Shaping a minibinder against the ThsB TIR-like domain

A methionine, flanked on its helix by other greasy residues and ringed by charged and polar ones, marks the binding site studied here. The target is the Thoeris protein ThsB TIR-like domain-containing protein from Gammaproteobacteria, and the binder has 63 residues. All structures and binding outcomes here come from computational prediction, not from measurement.

Target sequence: MANRIFVSYNFNDREISRSIKSFTQSYGGPVRGNFLFVENDVSAYGDTAIDKEIKEVMSGCDSAFFVIGNNNHNSPWINREVVLAMSKGLKIVVSRFPNTNGGVPSQLRNIPYTEVQWIPSNIAKELNK

Starting binder: MTSEELDAEVLRNINILDSKKYFDKESEKIVDRLIDLFAELGDKLSPEVKSILIKALQKYNPK

The two are predicted to dock like this:
């Protein structure tokens, strides 16, 4: 069964989205699993429909991949996603996108996770373990 | 909310979950509240209560 991977990133970072998609087998990348995305907007924080979608997508996942860019600490959705992923027992993998220096989502400091360099084969290996 | 108040609120809600015979709609609401408290205020929790909350969330909010 192919891995299902919840992907969390700031939705304003389209370069991150394109780079993550390039990891998948459909785009010639090394990851054999499916990346599942929920686009969220900080202004919509607390929206019950978006929250329900996040929970439903995560319930189908084996891992959660959190991409750290320049603006992660400004997304309250990401902290909720961190807690939900931990609560649902997903394997949490974190990687910093190149040339970024934003803060780590604060709740990652409170839970176990694996950090991996932004190297597609290393990310794939960690997500497929 | 103070660290002591947050710890107490978290433990109170976990005790309610632990006392129930069945996981019901009230249980779902309590789990959602605990998730919100952790996501917004988790840094204020004592290390002991944080560990208890993590275990409770994994027990009561599986996939």
């Amino acid at each position: 069964m192919a891995n299902r991977i919840f992907v969390s990133y700031n939705f304003n970072d389209r370069e991150i989205s394109r780079s993550i998609k390039s990891f998948t087998q459909s785009y010639g990348g090394p990851v054999r699993g499916n990346f599942l995305f929920v686009e969220n907007d900080v202004s919509a924080y607390g929206d019950t429909a978006i929250d329900k979608e996040i929970k439903e997508v995560m319930s189908g996942c084996d891992s959660a991949f959190f991409v750290i860019g320049n603006n992660n600490h400004n997304s309250p959705w990401i902290n909720r996603e961190v807690v939900l992923a931990m609560s649902k027992g997903l394997k949490i993998v974190v990687s910093r996108f190149p040339n970024t220096n934003g803060g780590v989502p604060s709740q990652l400091r409170n839970i176990p996770y694996t950090e991996v360099q932004w190297i597609p084969s290393n990310i794939a290996k960690e997500l497929n373990k | 909310m103070t660290s002591e108040e947050l710890d107490a609120e978290v433990l109170r809600n976990i005790n309610i979950l632990d006392s129930k015979k069945y996981f019901d709609k009230e249980s779902e609401k309590i789990v959602d509240r605990l998730i919100d408290l952790f996501a917004e205020l988790g840094d204020k929790l004592s290390p002991e209560v944080k560990s208890i909350l993590i275990k409770a969330l994994q027990k009561y909010n599986p996939k």

The binder's second helix lays I35, F38 and A39 against the target around R80, V83 and M86, with D32, D36 and D43 forming salt bridges. Its third helix and tail meet target M86, S87, K88 and N110. Each design is compared with the parent sequence, the best so far. Substitutions always refer to the binder.

In the third helix, binder K50 hydrogen bonds to target N110 and rests against it. Does K50R reduce the predicted affinity?

Result: No, it raises it, and R50 enters the parent sequence. Arginine keeps both interactions, while binder D32 moves near the like-charged target D51. Arginine's broad, flat tip may suit the asparagine better, but the contacts do not explain the gain.

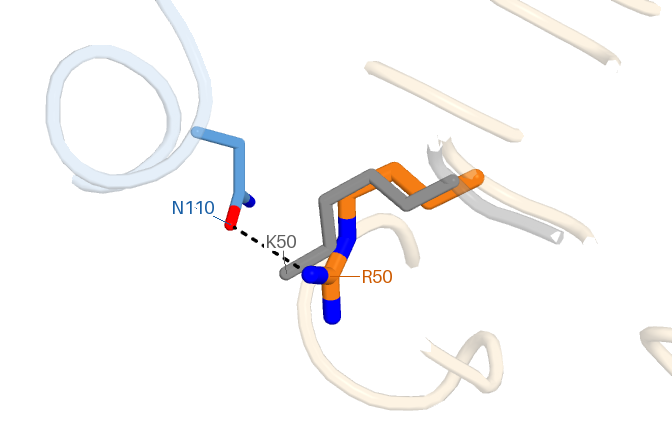
K50R beside target N110, with the old side chain gray, the new one orange and the target blue. The close-ups each come from a single predicted structure, whose polar contacts are dashed; the discussion ignores those that don't recur across predictions.

Binder R50 now holds that hydrogen bond to target N110. Does R50Q favour or disfavour binding?

Result: It strongly disfavours predicted binding and is dropped. Glutamine touches N110 without hydrogen bonding, and binder Q58 and N61 lose interactions with target S87 and K88. The damage may therefore extend beyond the substituted position.

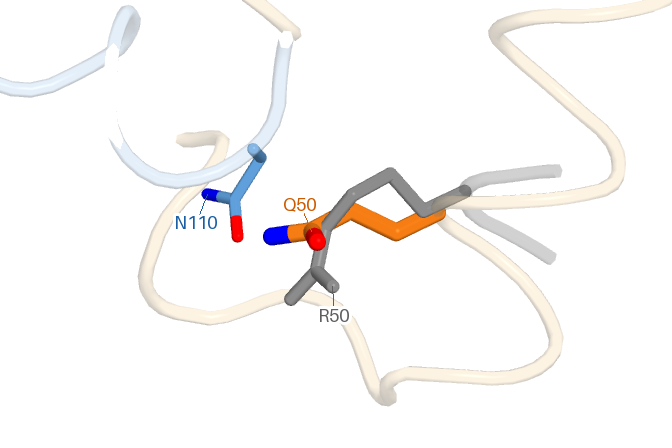
R50Q beside target N110.

The binder's terminal K63 forms a salt bridge with target D62, hydrogen bonds to the C61 backbone and lies against K88 and L90. Which way does K63M move binding?

Result: Downward: predicted binding deteriorates, so K63 stays. Methionine settles against target K55, M58, L84 and K88, and binder N61 and P62 lose their hydrogen bonds to K88. The new greasy contacts apparently cannot replace the polar anchoring of the tail.

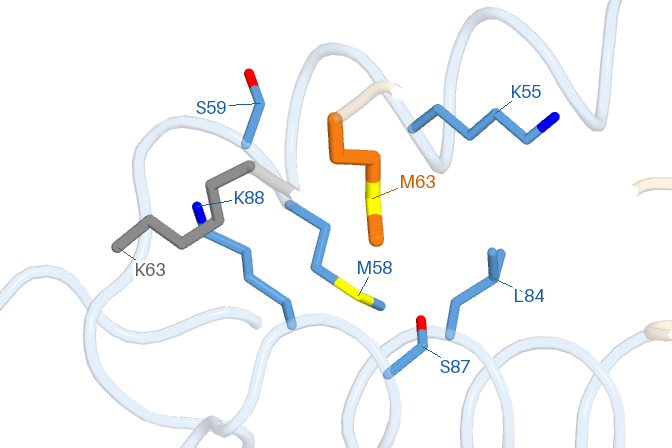
K63M, with the old binder laid onto the new pose, near target K55, M58, L84 and K88.

Binder A39, in the second helix, sits against target N79 and R80. Is A39Y worth making?

Result: Not for binding; little change is expected, and alanine stays. Tyrosine keeps both neighbours, reaches target V83 and makes a backbone hydrogen bond to Q107. However, binder D32 and I35 lose touch with target R80, so gains and losses may cancel.

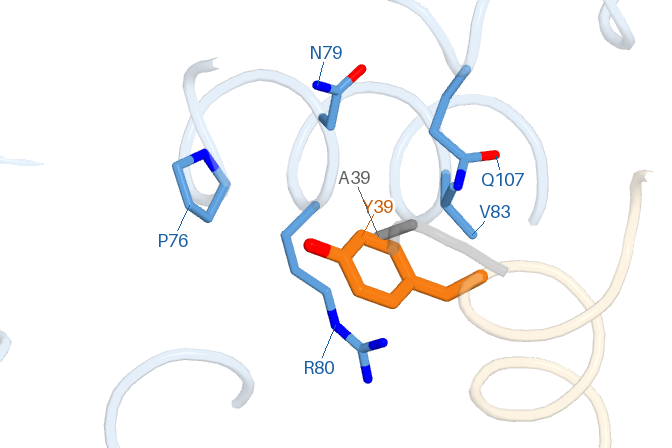
A39Y among target N79, R80, V83 and Q107.

Binder Q58, in the third helix, hydrogen bonds to the target M86 backbone and leans on M86 and S87, while A39 meets N79 and R80. Is A39L+Q58Y predicted to improve on the parent sequence?

Result: No, it is a large step backward. The binder has no reliable modelled placement, so no new contacts can be read. Both side chains grow, but this pair cannot show which is responsible.

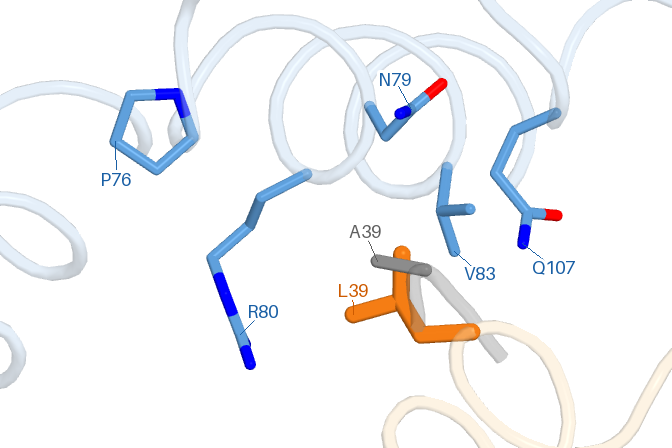
The A39L substitution near target N79, R80 and V83.

Binder L57, in the third helix, rests on target S87. Should we expect L57M to boost binding?

Result: No, expect a decline; leucine stays. Methionine touches target V83 as well as S87, but binder K63 loses its hydrogen bond to the target C61 backbone. The longer, more flexible chain may unsettle the nearby tail.

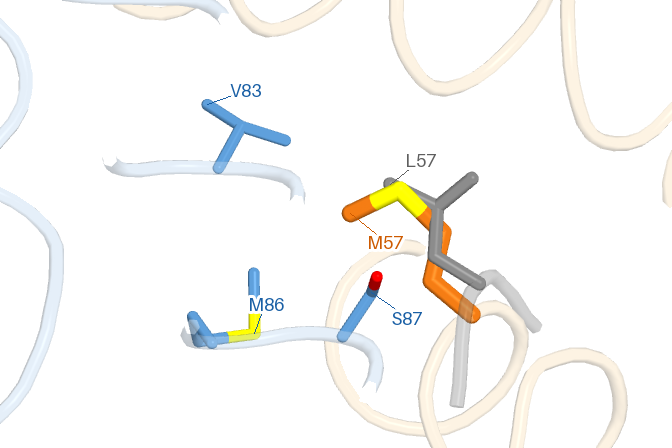
L57M beside target V83, M86 and S87.

Binder R50 both touches and hydrogen bonds to target N110. Does R50L reduce the predicted affinity?

Result: No, it leaves it about as is, and arginine is retained. Leucine lies against N110 with no hydrogen bond. Neither that bond nor the positive charge is therefore essential in the model, and their loss alone cannot explain glutamine's poor showing. How the side chain fits may matter more.

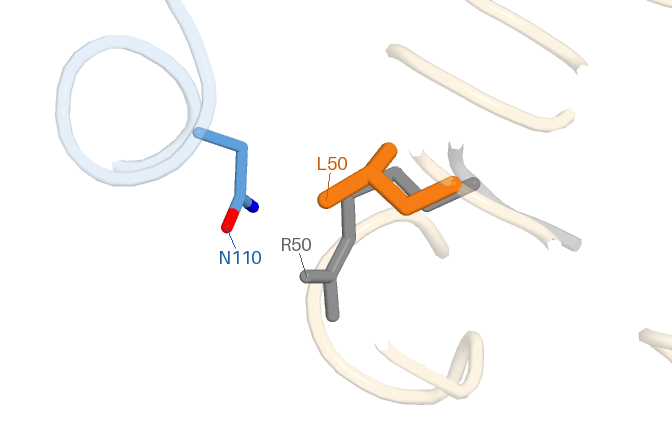
R50L beside target N110.

Binder A39 touches target N79 and R80, and binder L57 touches target S87. Does A39W+L57Y favour or disfavour binding?

Result: It strongly disfavours predicted binding and is discarded. The model finds no dependable arrangement of the complex. Two large rings may crowd the interface, though neither can be blamed individually.

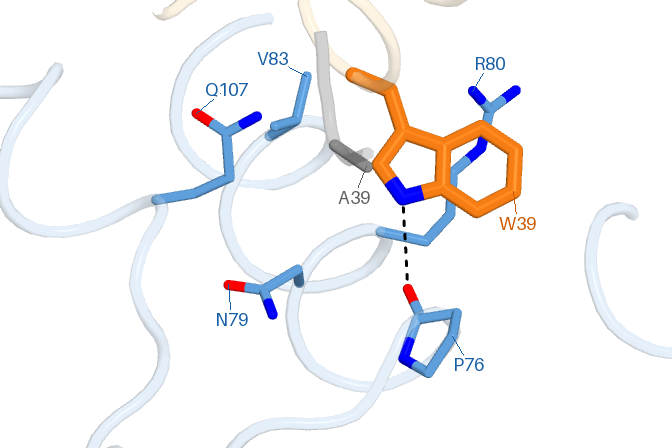
The A39W substitution near target N79, R80 and V83.

Binder A39 meets target N79 and R80, while binder K63 ties the tail to target C61 and D62. Which way does A39P+K63M move binding?

Result: Downward: predicted binding deteriorates, and the parent sequence stands. Proline touches target Q107, methionine only grazes S59, and binder D32 loses its salt bridges to target K55 and R80. Proline can distort a helix, but K63M is unfavourable by itself, so proline's share is unclear.

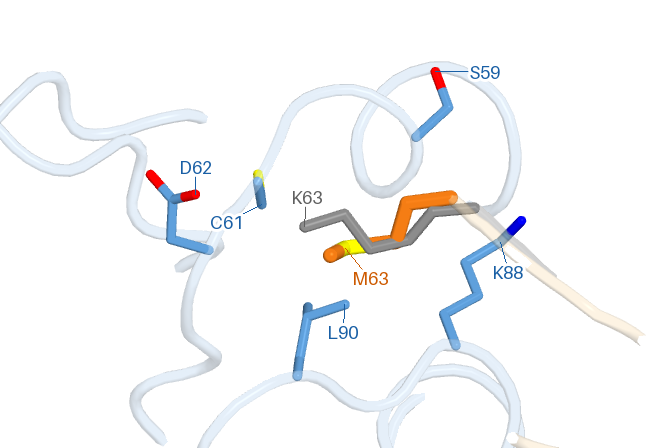
The K63M substitution near target S59, C61, D62 and K88.

Binder D43, in the second helix, pairs with target R109 and hydrogen bonds to N110, while binder K63 pairs with target D62. Is D43K+K63P worth making?

Result: Probably not; binding is predicted to fall sharply, and the pair is dropped. The model cannot place the binder with confidence. Lysine would bring a like charge toward R109, and proline cannot form a salt bridge with D62. Either or both could account for the fall.

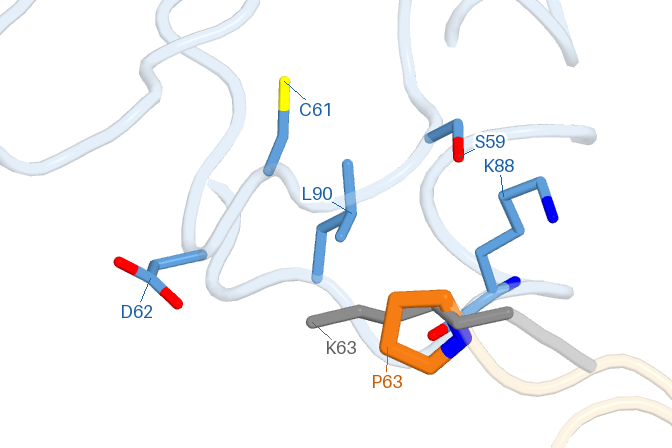
The K63P substitution near target C61, D62, K88 and L90.

Binder A39 still nestles against target N79 and R80. Is A39L alone predicted to improve on the parent sequence?

Result: No, it is a large step backward. Leucine touches target R80 and V83 and makes a backbone hydrogen bond to Q107, but binder I35 loses R80 and V83, and binder D32 loses its bridge to R80. Leucine seems to displace its neighbours, and could by itself explain the fall with A39L+Q58Y. Since tyrosine is tolerated, shape probably matters more than size alone.

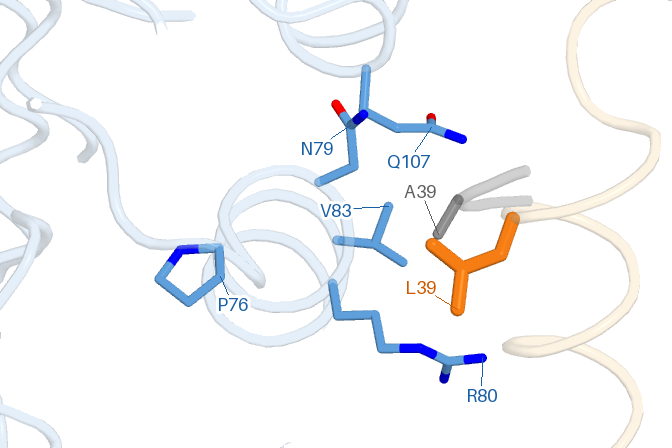
A39L among target N79, R80, V83 and Q107.

Binder Y22 lies in a loop with no lasting target contact, and I54, in the third helix, rests on target M86. Should we expect Y22E+I54K to boost binding?

Result: Yes, a boost is predicted, and both substitutions join the parent sequence. E22 stays clear of the target, while K54 still lies on M86, as lysine's long hydrocarbon stem allows. The contacts do not explain the gain, and neither substitution can take sole credit.

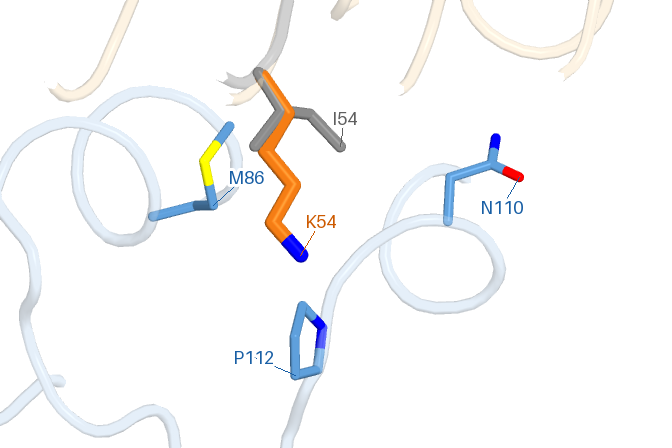
The I54K substitution beside target M86, N110 and P112.

Binder K21, in the same loop as E22, has no persistent contact with the target. Does K21E reduce the predicted affinity?

Result: Yes, it reduces it, so lysine stays. Glutamate makes no regular contact either. An acid next to E22 might disturb the loop, but the interface offers no explanation.

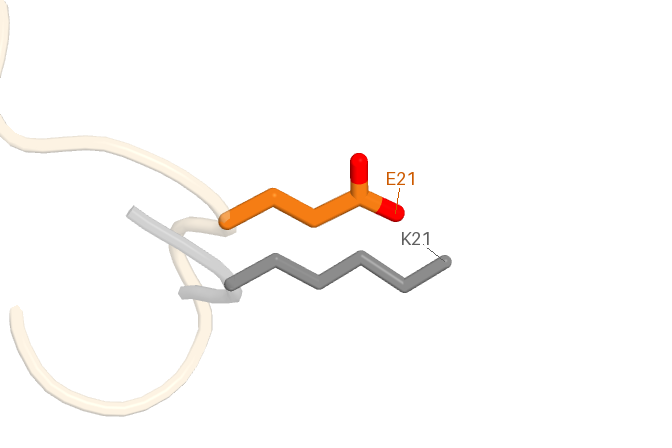
K21E, with no target residue close enough to be drawn.

Binder A39 remains against target N79 and R80. Does A39E favour or disfavour binding?

Result: It strongly disfavours predicted binding and is rejected. The binder adopts a different pose, in which glutamate has no stable target contact. Although target R80 might look like a partner for an acid, this close-fitting spot seems unable to accommodate one.

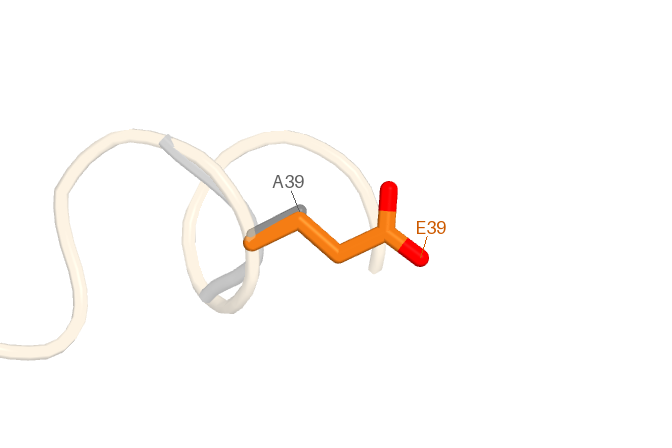
A39E, with the old binder laid onto the new pose and no target residue close enough to be drawn.

Binder K63 still engages target C61, D62, K88 and L90. Which way does K63N move binding?

Result: Downward: predicted binding deteriorates, and K63 is kept. Asparagine hydrogen bonds to the target backbone at G60 and C61 and touches K88, but loses D62 and L90. Binder P62 also gives up its backbone hydrogen bond to K88. Together with K63M, this suggests that the site wants both length and positive charge.

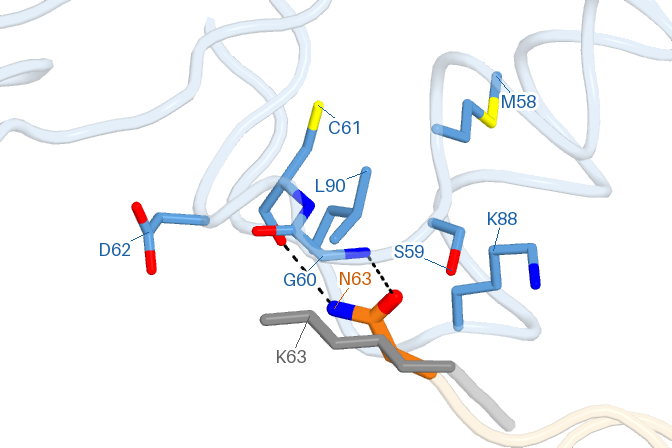
K63N near target G60, C61, D62, K88 and L90.

Binder K25, in the second helix, makes no sustained contact with the target. Is K25E worth making?

Result: Probably, yes. A gain in binding is predicted, and E25 is carried forward. Glutamate also stays away from the target, but binder N61 now rests against target K88. An acid near the start of a helix can stabilise it, so the benefit may be indirect.

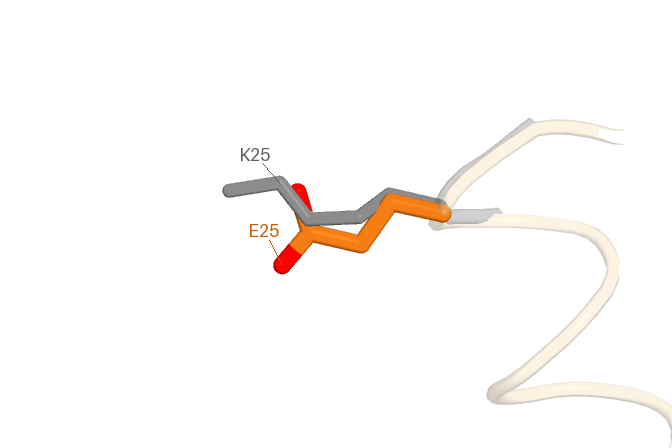
K25E, with no target residue close enough to be drawn.

The best design carries Y22E+K25E+K50R+I54K. It is predicted to bind far better than the starting binder, with a confidently modelled interface.

Final binder: MTSEELDAEVLRNINILDSKKEFDEESEKIVDRLIDLFAELGDKLSPEVRSILKKALQKYNPK

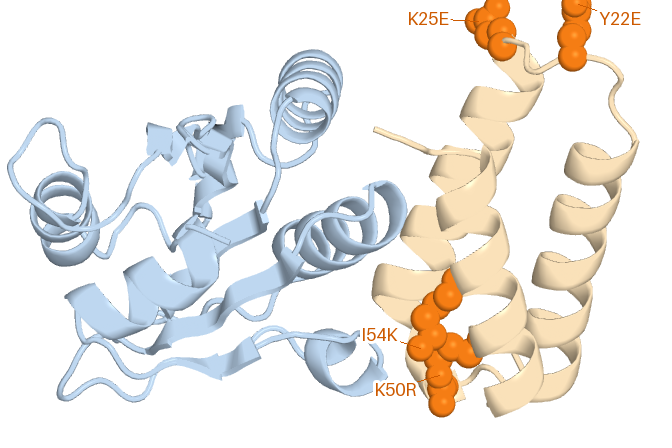
The final complex, with the target pale blue, the binder pale orange and the side chains that differ from the start as orange spheres.

The predictions favour a hydrophobic centre with charged edges. Binder I35 and F38 cover target V83, L84 and M86, while the acids D32, D36 and D43 meet target K55, R80 and R109. These roles rest on modelled contacts, as none of these binder residues is substituted alone. Binder Q58 and N61 add hydrogen bonds along target M86, S87 and K88.

On the binder, the predictions favour alanine at 39, with tyrosine tolerated, and arginine at 50, with leucine about equal. They favour leucine over methionine at 57, and lysine at 63 to reach target D62. Lysine suits 54 in the company of E22, lying on target M86 and, in the final model, hydrogen bonding to the N110 backbone. Away from the interface, position matters: glutamate is favoured at 25 but not at 21. The substitutions to avoid, by these predictions, are leucine or glutamate at 39, glutamine at 50, and neutral replacements for the terminal lysine.